# Substitutions in a nanobody against a Microbacteriaceae DNA base-flipping protein

The target was a DNA base-flipping protein from Microbacteriaceae: MADAPGDDAVDFEGLVIGVVESIPEGFVMTYGQVAAAFGSRSSRGVGRVMAHAGHGLPWWRVIRASGHPPDGHEQEALQHYRAENTPLRWSRAGTWRVDLARAAWRG

The starting binder was a nanobody, numbered sequentially along its chain: EVQLLESGGGEVQPGGSLRLSCAASGFTVSGPAISWYRQAPGKQREWVSVITKSGGTSYAESVKGRFTISRDNAKNTLYLQMSSLRAEDTAVYYCVRITLIEVGGLPDARIYWGQGTLVTVKP

Predicted starting complex, target first:
């Protein structure tokens, strides 16, 4: 079977969308892990695609390596994580992040 | 096994319309995200459109407002309705499924391509 198509600029967006849509409920991937799934090192490019085309995608399943969802969307993301039983880690100050050790999709 | 068979291509005048079909087997079109790609003569393949599991759609800027992706779950078929066609839309159009699998404990994308259907927009 054929792997990546070939036109990096246009093909990149479609690959990001396809990978993100394939992340199972209750799991997450970092921006870097999304890129790595199709052989790219461009985590920043993934972020740009998510900002542009993320409205119809499970965007809360793509997170920073720190465990945090996109800035400004924390409460909406939390609703999704609770509904999907995504593992979270809570601080003593009451802040939270996704527990990557438990929630990262590995296959 | 996964198979994708495109049809509906042909010659059309500028401003015309075509509907492409992608008959899928080995999986249900309602499950994964499924995309259309195209490859113009002498150029690299490029993404055109996707329909997601939830039914959301996205389009490349070059086709936005002119192309519509859809699916018919009863027929297990994906469609691309193309209108206001231009010469630069001339290409072989491919139906594509992307899935994630585990390889050595890491996620890896697997890409399944159809055979393609040719769309020619006369100058």
């Amino acid at each position: 079977m054929a792997d990546a198509p070939g036109d990096d600029a246009v093909d990149f967006e479609g690959l990001v969308i396809g990978v993100v849509e394939s992340i199972p409920e209750g799991f997450v991937m970092t921006y870097g892990q999304v890129a790595a799934a199709f052989g790219s090192r461009s985590s920043r490019g993934v972020g740009r695609v998510m900002a542009h085309a993320g409205h119809g995608l499970p965007w809360w399943r793509v997170i920073r390596a720190s465990g945090h969802p996109p800035d400004g969307h924390e409460q909406e993301a939390l609703q999704h994580y609770r509904a999907e039983n995504t593992p979270l880690r809570w601080s003593r100050a009451g802040t939270w992040r996704v527990d990557l050790a438990r929630a990262a999709w590995r296959g | 096994e996964v198979q994708l068979l495109e049809s509906g291509g042909g010659e059309v005048q500028p401003g015309g319309s075509l509907r492409l079909s992608c008959a899928a087997s080995g999986f249900t079109v309602s499950g994964p995200a499924i995309s259309w790609y195209r490859q113009a003569p002498g150029k690299q393949r490029e993404w055109v459109s996707v329909i997601t599991k939830s039914g959301g759609t996205s389009y490349a800027e070059s086709v936005k407002g002119r192309f519509t992706i859809s699916r018919d779950n009863a027929k297990n078929t994906l469609y691309l309705q193309m209108s206001s066609l231009r010469a630069e839309d001339t290409a072989v159009y491919y139906c594509v499924r992307i899935t994630l699998i585990e390889v050595g404990g890491l996620p890896d994308a697997r890409i399944y391509w159809g055979q393609g259907t040719l769309v020619t927009v006369k100058p």

Every structure and effect reported here rested on computational prediction rather than measurement.

## Trial 1: V29I and P107L

Relative to the starting template, V29I with P107L reduced predicted binding. Binder V29 in CDR1 had no stable target contact, whereas P107 in CDR3 lay against target M29, W105 and R106. The variant could not be placed reliably and was dropped. Disturbed proline packing was a plausible cause, but neither substitution was tested alone.

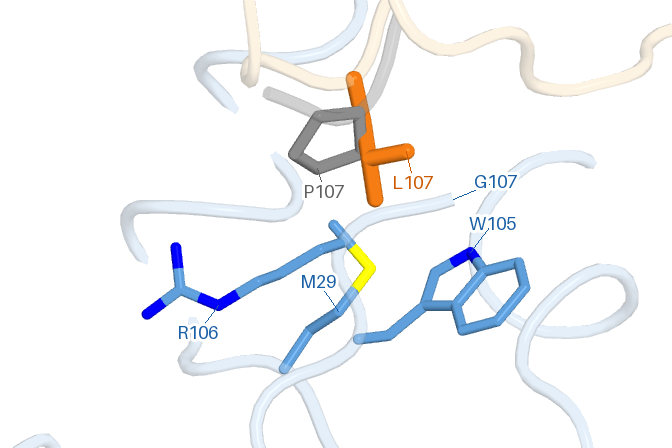
P107L is shown with the old side chain gray, the new one orange, and target M29, W105, R106 and G107 blue. Dashes in these pictures mark polar contacts in a single prediction; the discussion ignores those that don't recur across predictions.

## Trial 2: I111H

Adding I111H was expected to weaken binding, so the template stayed unchanged. In CDR3, I111 had only grazed target L15, and the histidine variant had no dependable pose. A polar ring may have suited that hydrophobic neighbor less well.

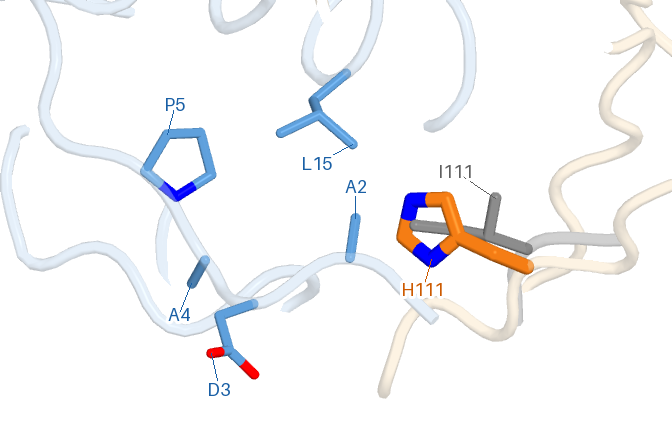
I111H is shown with target A2, D3, A4, P5 and L15.

## Trial 3: G105W

Predicted affinity decreased following G105W, which was discarded. Binder G105 in CDR3 had made marginal contact with target R106, and the variant's placement was uncertain. The loop may have needed glycine's small size or backbone freedom.

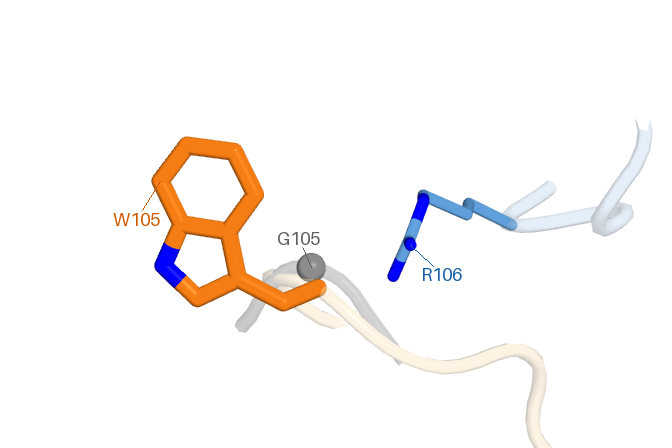
G105W is shown with target R106.

## Trial 4: T57S and T99L

Here T57S with T99L kept modelled binding about steady, and neither was retained. CDR2 position 57 had no persistent target contact with either side chain, while CDR3 position 99 lost a faint contact with target S22. In the framework, Y37 and W113 replaced E46 against target V10, with no evident net benefit.

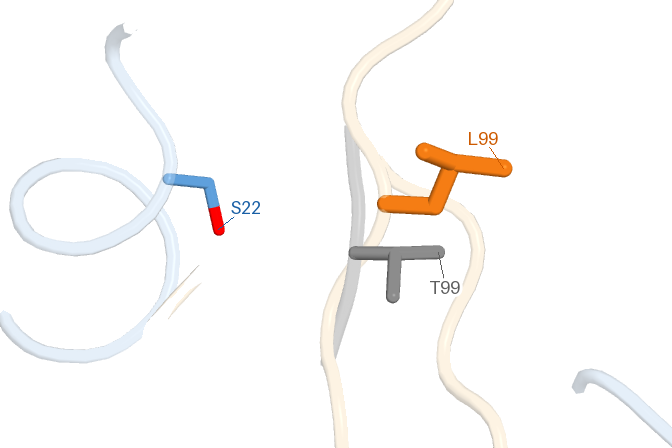
T99L is shown with target S22.

## Trial 5: E102P

The E102P variant improved predicted binding and became the template. Both side chains at this CDR3 position rested against G107, the target's last residue. Binder L100 gained packing against target M29, while binder Y37, E46 and P107 lost it against target D11, V10 and W105, respectively. Removing a negative charge near the target's C-terminus may have helped.

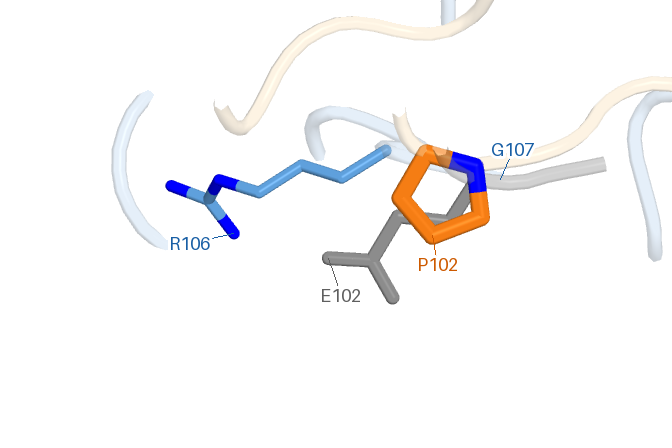
E102P is shown with target R106 and G107.

## Trial 6: T99P and P102G

Adding T99P and P102G was predicted to make binding much weaker, and the pair was dropped. Binder T99 had brushed target S22 and P102 had rested on target G107, but the variant yielded no reliable pose. Restricting the backbone at one point while loosening it at another may have reshaped CDR3, although the two effects could not be separated.

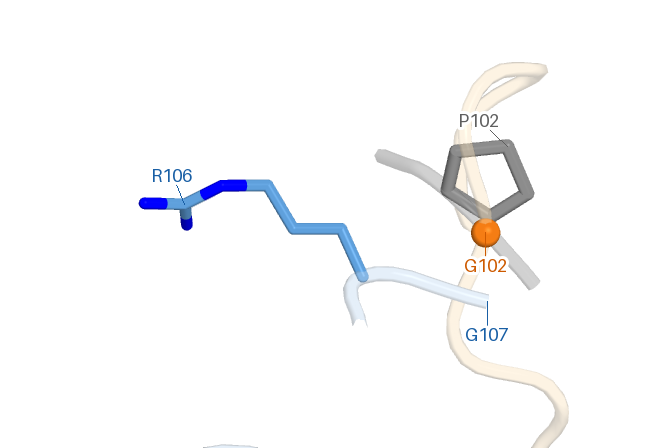
P102G is shown with target R106 and G107.

## Trial 7: P107Q

Computed affinity fell below the template's after P107Q, so proline was kept. Binder P107 had packed against target M29 and R106, whereas the glutamine variant could not be positioned with confidence. Together with trial 1, this suggested a preference for proline's compact, rigid ring.

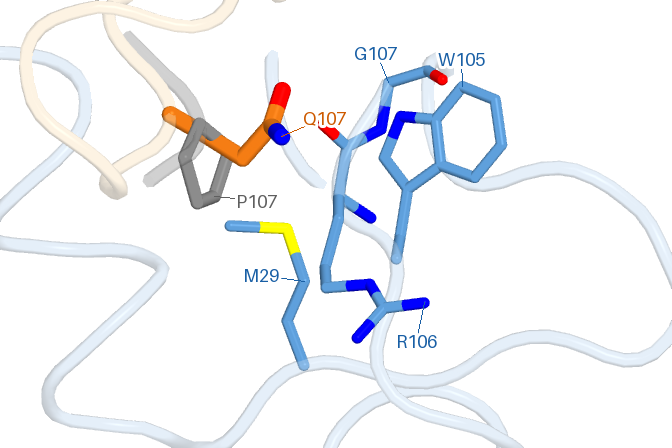
P107Q is shown with target M29, W105, R106 and G107.

## Trial 8: K53S and D108R

Here K53S with D108R raised predicted binding, and both entered the template. CDR2 position 53 touched target E21 only lightly before and after. In CDR3, D108 had scarcely reached target A37, whereas R108 packed against it and hydrogen-bonded to its backbone. Arginine's reach and ability to donate hydrogen bonds offered an explanation, but neither substitution was isolated.

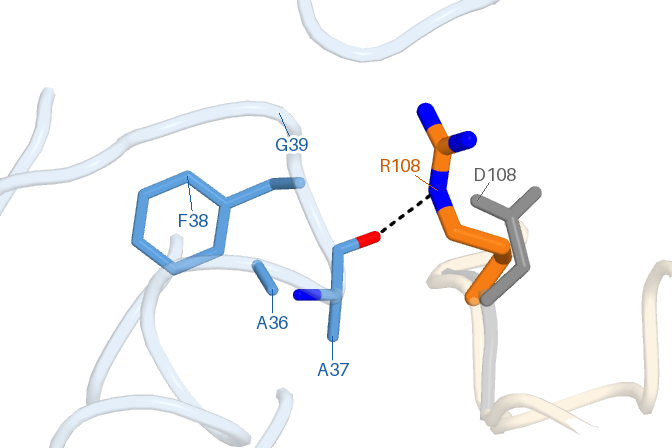
D108R is shown with target A36, A37, F38 and G39.

## Trial 9: P102S and R108P

The variant combining P102S and R108P greatly reduced modelled binding and was discarded. Binder S102 preserved the packing against target G107. P108, which cannot donate a hydrogen bond, lost the bond to target A37 and kept only a glancing contact. Binder W47 and P107 also lost their packing against target G14 and M29, respectively.

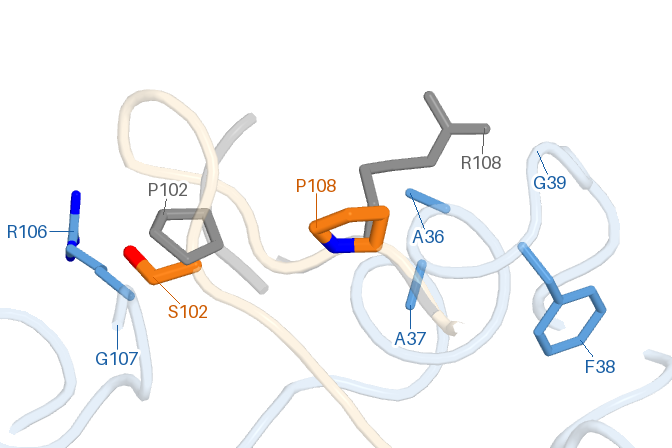
R108P and P102S are shown with target A36 to G39, R106 and G107.

## Trial 10: I98Y

Introducing I98Y was expected to make binding weaker, and isoleucine was retained. In CDR3, I98 had lain against target G18 and formed a backbone hydrogen bond to target S22. Tyrosine lost that bond, packed against target L15 and G18, and bonded to the backbone of target G14. Framework Q44 and R45 gained hydrogen bonds to the target backbone at D8 and A9. Despite these additions, the larger ring may have displaced the loop from its preferred seat on the helix.

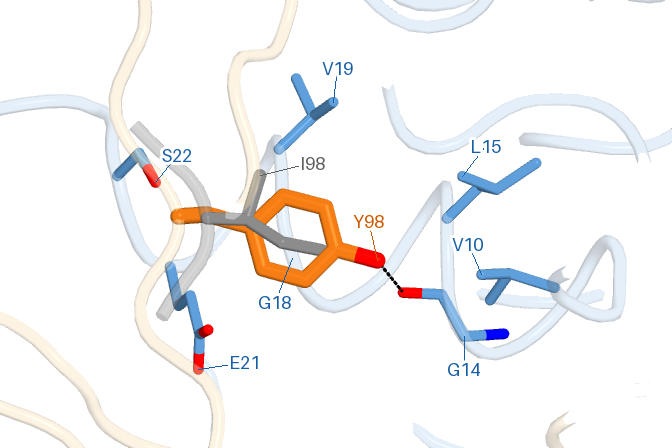
I98Y is shown with target G14, L15, G18 and S22 and their neighbors.

## Trial 11: R110I

Predicted affinity was roughly maintained following R110I, which was not carried forward. R110 in CDR3 had no consistent target contact, while isoleucine packed against target A2. Contact so near the N-terminus, a region that is often mobile, apparently added little.

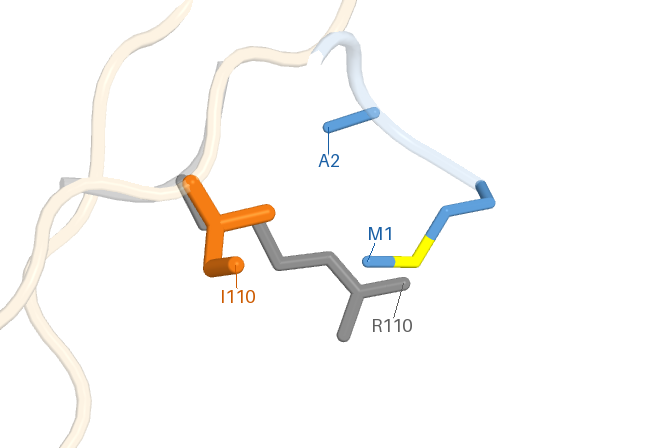
R110I is shown with target M1 and A2.

## Trial 12: P102S

Here P102S alone left computed binding about level, and the template kept proline. Serine exchanged packing against target G107 for a hydrogen bond to the backbone of target R106, while nearby packing was redistributed. Its tolerance suggested that the gain in trial 5 owed more to removing glutamate than to rigidity. It also implicated R108P, alone or in combination, in the large loss of trial 9.

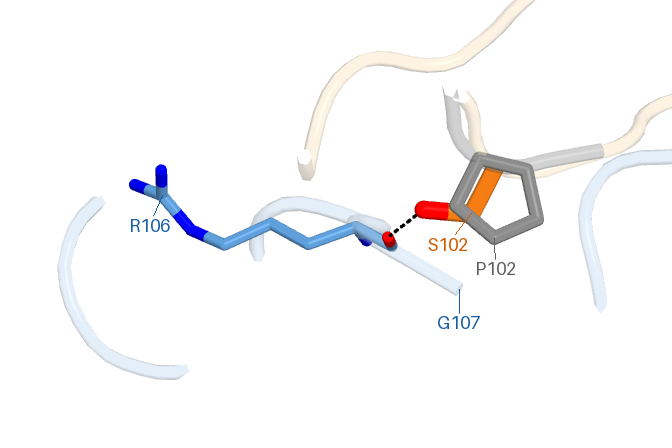
P102S is shown with target R106 and G107.

## Trial 13: T99G

Relative to the template, T99G improved predicted binding and was adopted. Glycine, like threonine, only skimmed target S22. Binder I111 gained packing against target D7, while binder W47 and V50 lost it against target G14 and I17. The local contact did not explain the gain, although glycine may have let CDR3 settle differently.

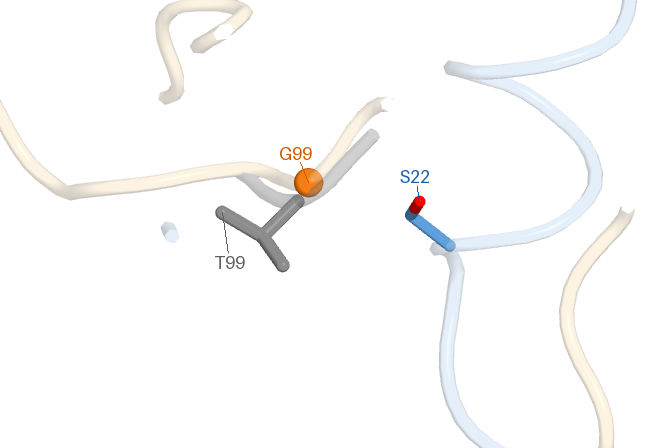
T99G is shown with target S22.

## Trial 14: S53E

Adding S53E was predicted to weaken binding sharply, so serine stayed. In this template, binder S53 hydrogen-bonded to target E21 through both backbone and side chain. Glutamate kept only the backbone bond and brought a second negative charge close to E21, making repulsion a likely cause. Binder I111 also lost its packing against target D7 and L15.

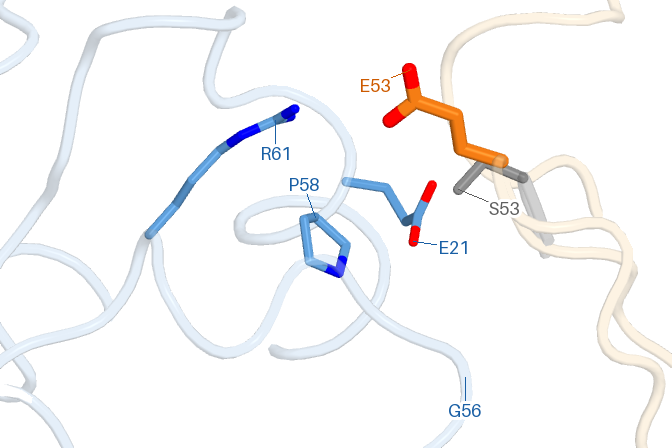
S53E is shown with target E21, G56, P58 and R61.

## Trial 15: R97Y

Modelled affinity increased following R97Y, which joined the template. Both residues at this CDR3 position made minimal contact with target S22, so direct contacts did not account for the gain. Framework Y37 replaced R45 and W113 against target A9, R45 packed against target G6, and binder P107 gained contact with target W105. The benefit may therefore have been indirect.

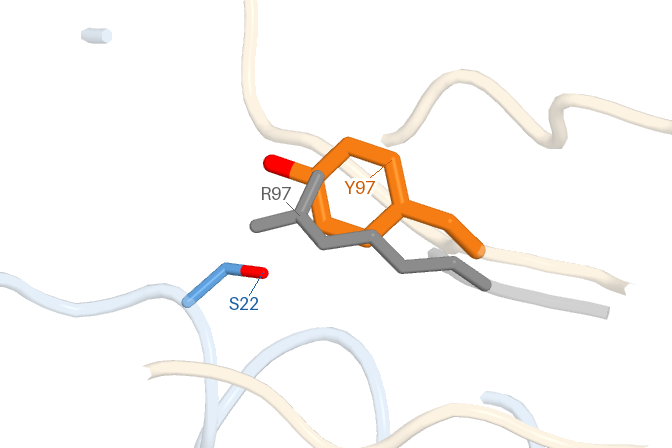
R97Y is shown with target S22.

## Trial 16: A109L

Here A109L lowered predicted binding by a large margin and was dropped. A109 in CDR3 had nestled against target A37 and F38, with a backbone-to-backbone hydrogen bond to A37. Leucine kept only the F38 contact. Other contacts shifted as well, and binder A33 lost its backbone hydrogen bond to target E21. The bulkier side chain probably held the two backbones apart.

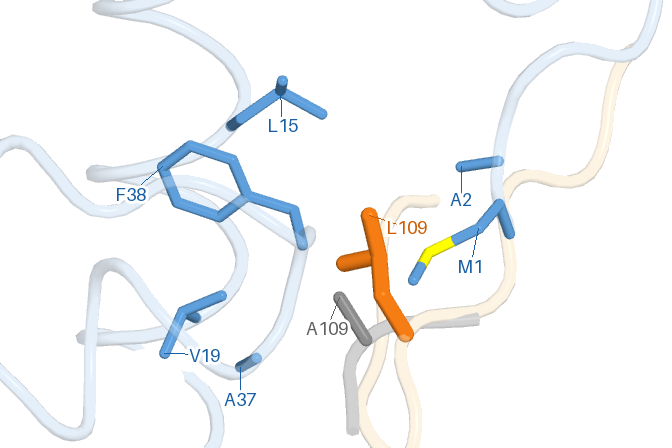
A109L is shown with target residues including L15, V19, A37 and F38.

## Trial 17: I98L

The I98L variant reduced computed binding and was not retained. Leucine preserved the packing against target L15 and G18 and the backbone hydrogen bond to target S22, and also reached target V19. However, binder I111 lost its packing against target L15, and framework W113 traded target G6 for A9. As with tyrosine, the result suggested that isoleucine's β-branched shape fitted this helix better.

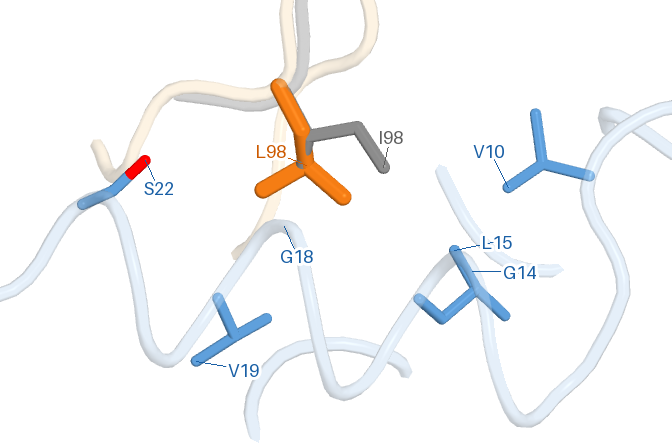
I98L is shown with target residues including L15, G18, V19 and S22.

## The final design and the target's preferences

The best design was the template from trial 15, carrying K53S, R97Y, T99G, E102P and D108R. Its predicted binding was far better than that of the starting nanobody, and its interface was modelled with confidence.

Its sequence was: EVQLLESGGGEVQPGGSLRLSCAASGFTVSGPAISWYRQAPGKQREWVSVITSSGGTSYAESVKGRFTISRDNAKNTLYLQMSSLRAEDTAVYYCVYIGLIPVGGLPRARIYWGQGTLVTVKP

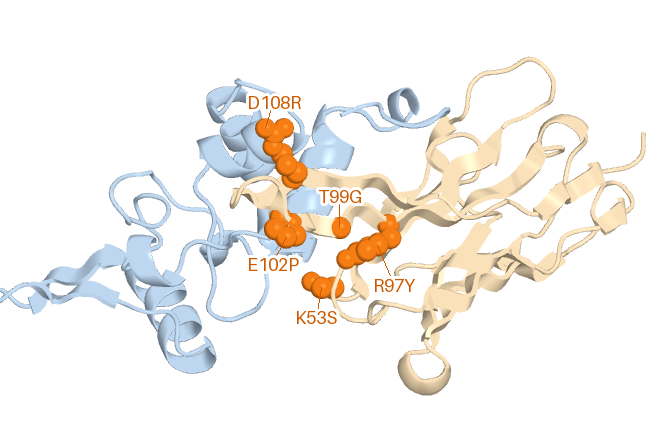
The final complex is shown with the target pale blue, the binder pale orange, and side chains that differ from the start as orange spheres.

The predictions favored an interface carried largely by nonpolar CDR3 residues. Binder I98 covered target L15 and G18, L100 met target V19, S22 and W105, and I111 met target D7, V10 and L15. Binder P107 lay against target M29, W105 and R106, and the small A109 allowed backbone pairing with target A37. Framework Y37, R45 and W113 engaged the target between P5 and V10, while binder A33 and S53 hydrogen-bonded to target E21.

Around that core, the preferred binder residues were tyrosine at 97, glycine at 99, uncharged proline or serine at 102, and serine at 53 paired with arginine at 108. The predictions argued most strongly against an acidic residue at 53, added bulk at 109, and the paired substitutions that put proline at 99 or 108. They also disfavored the tested replacements of binder I98, G105, P107 and I111, even where, as at position 98, the new side chain reached more of the target.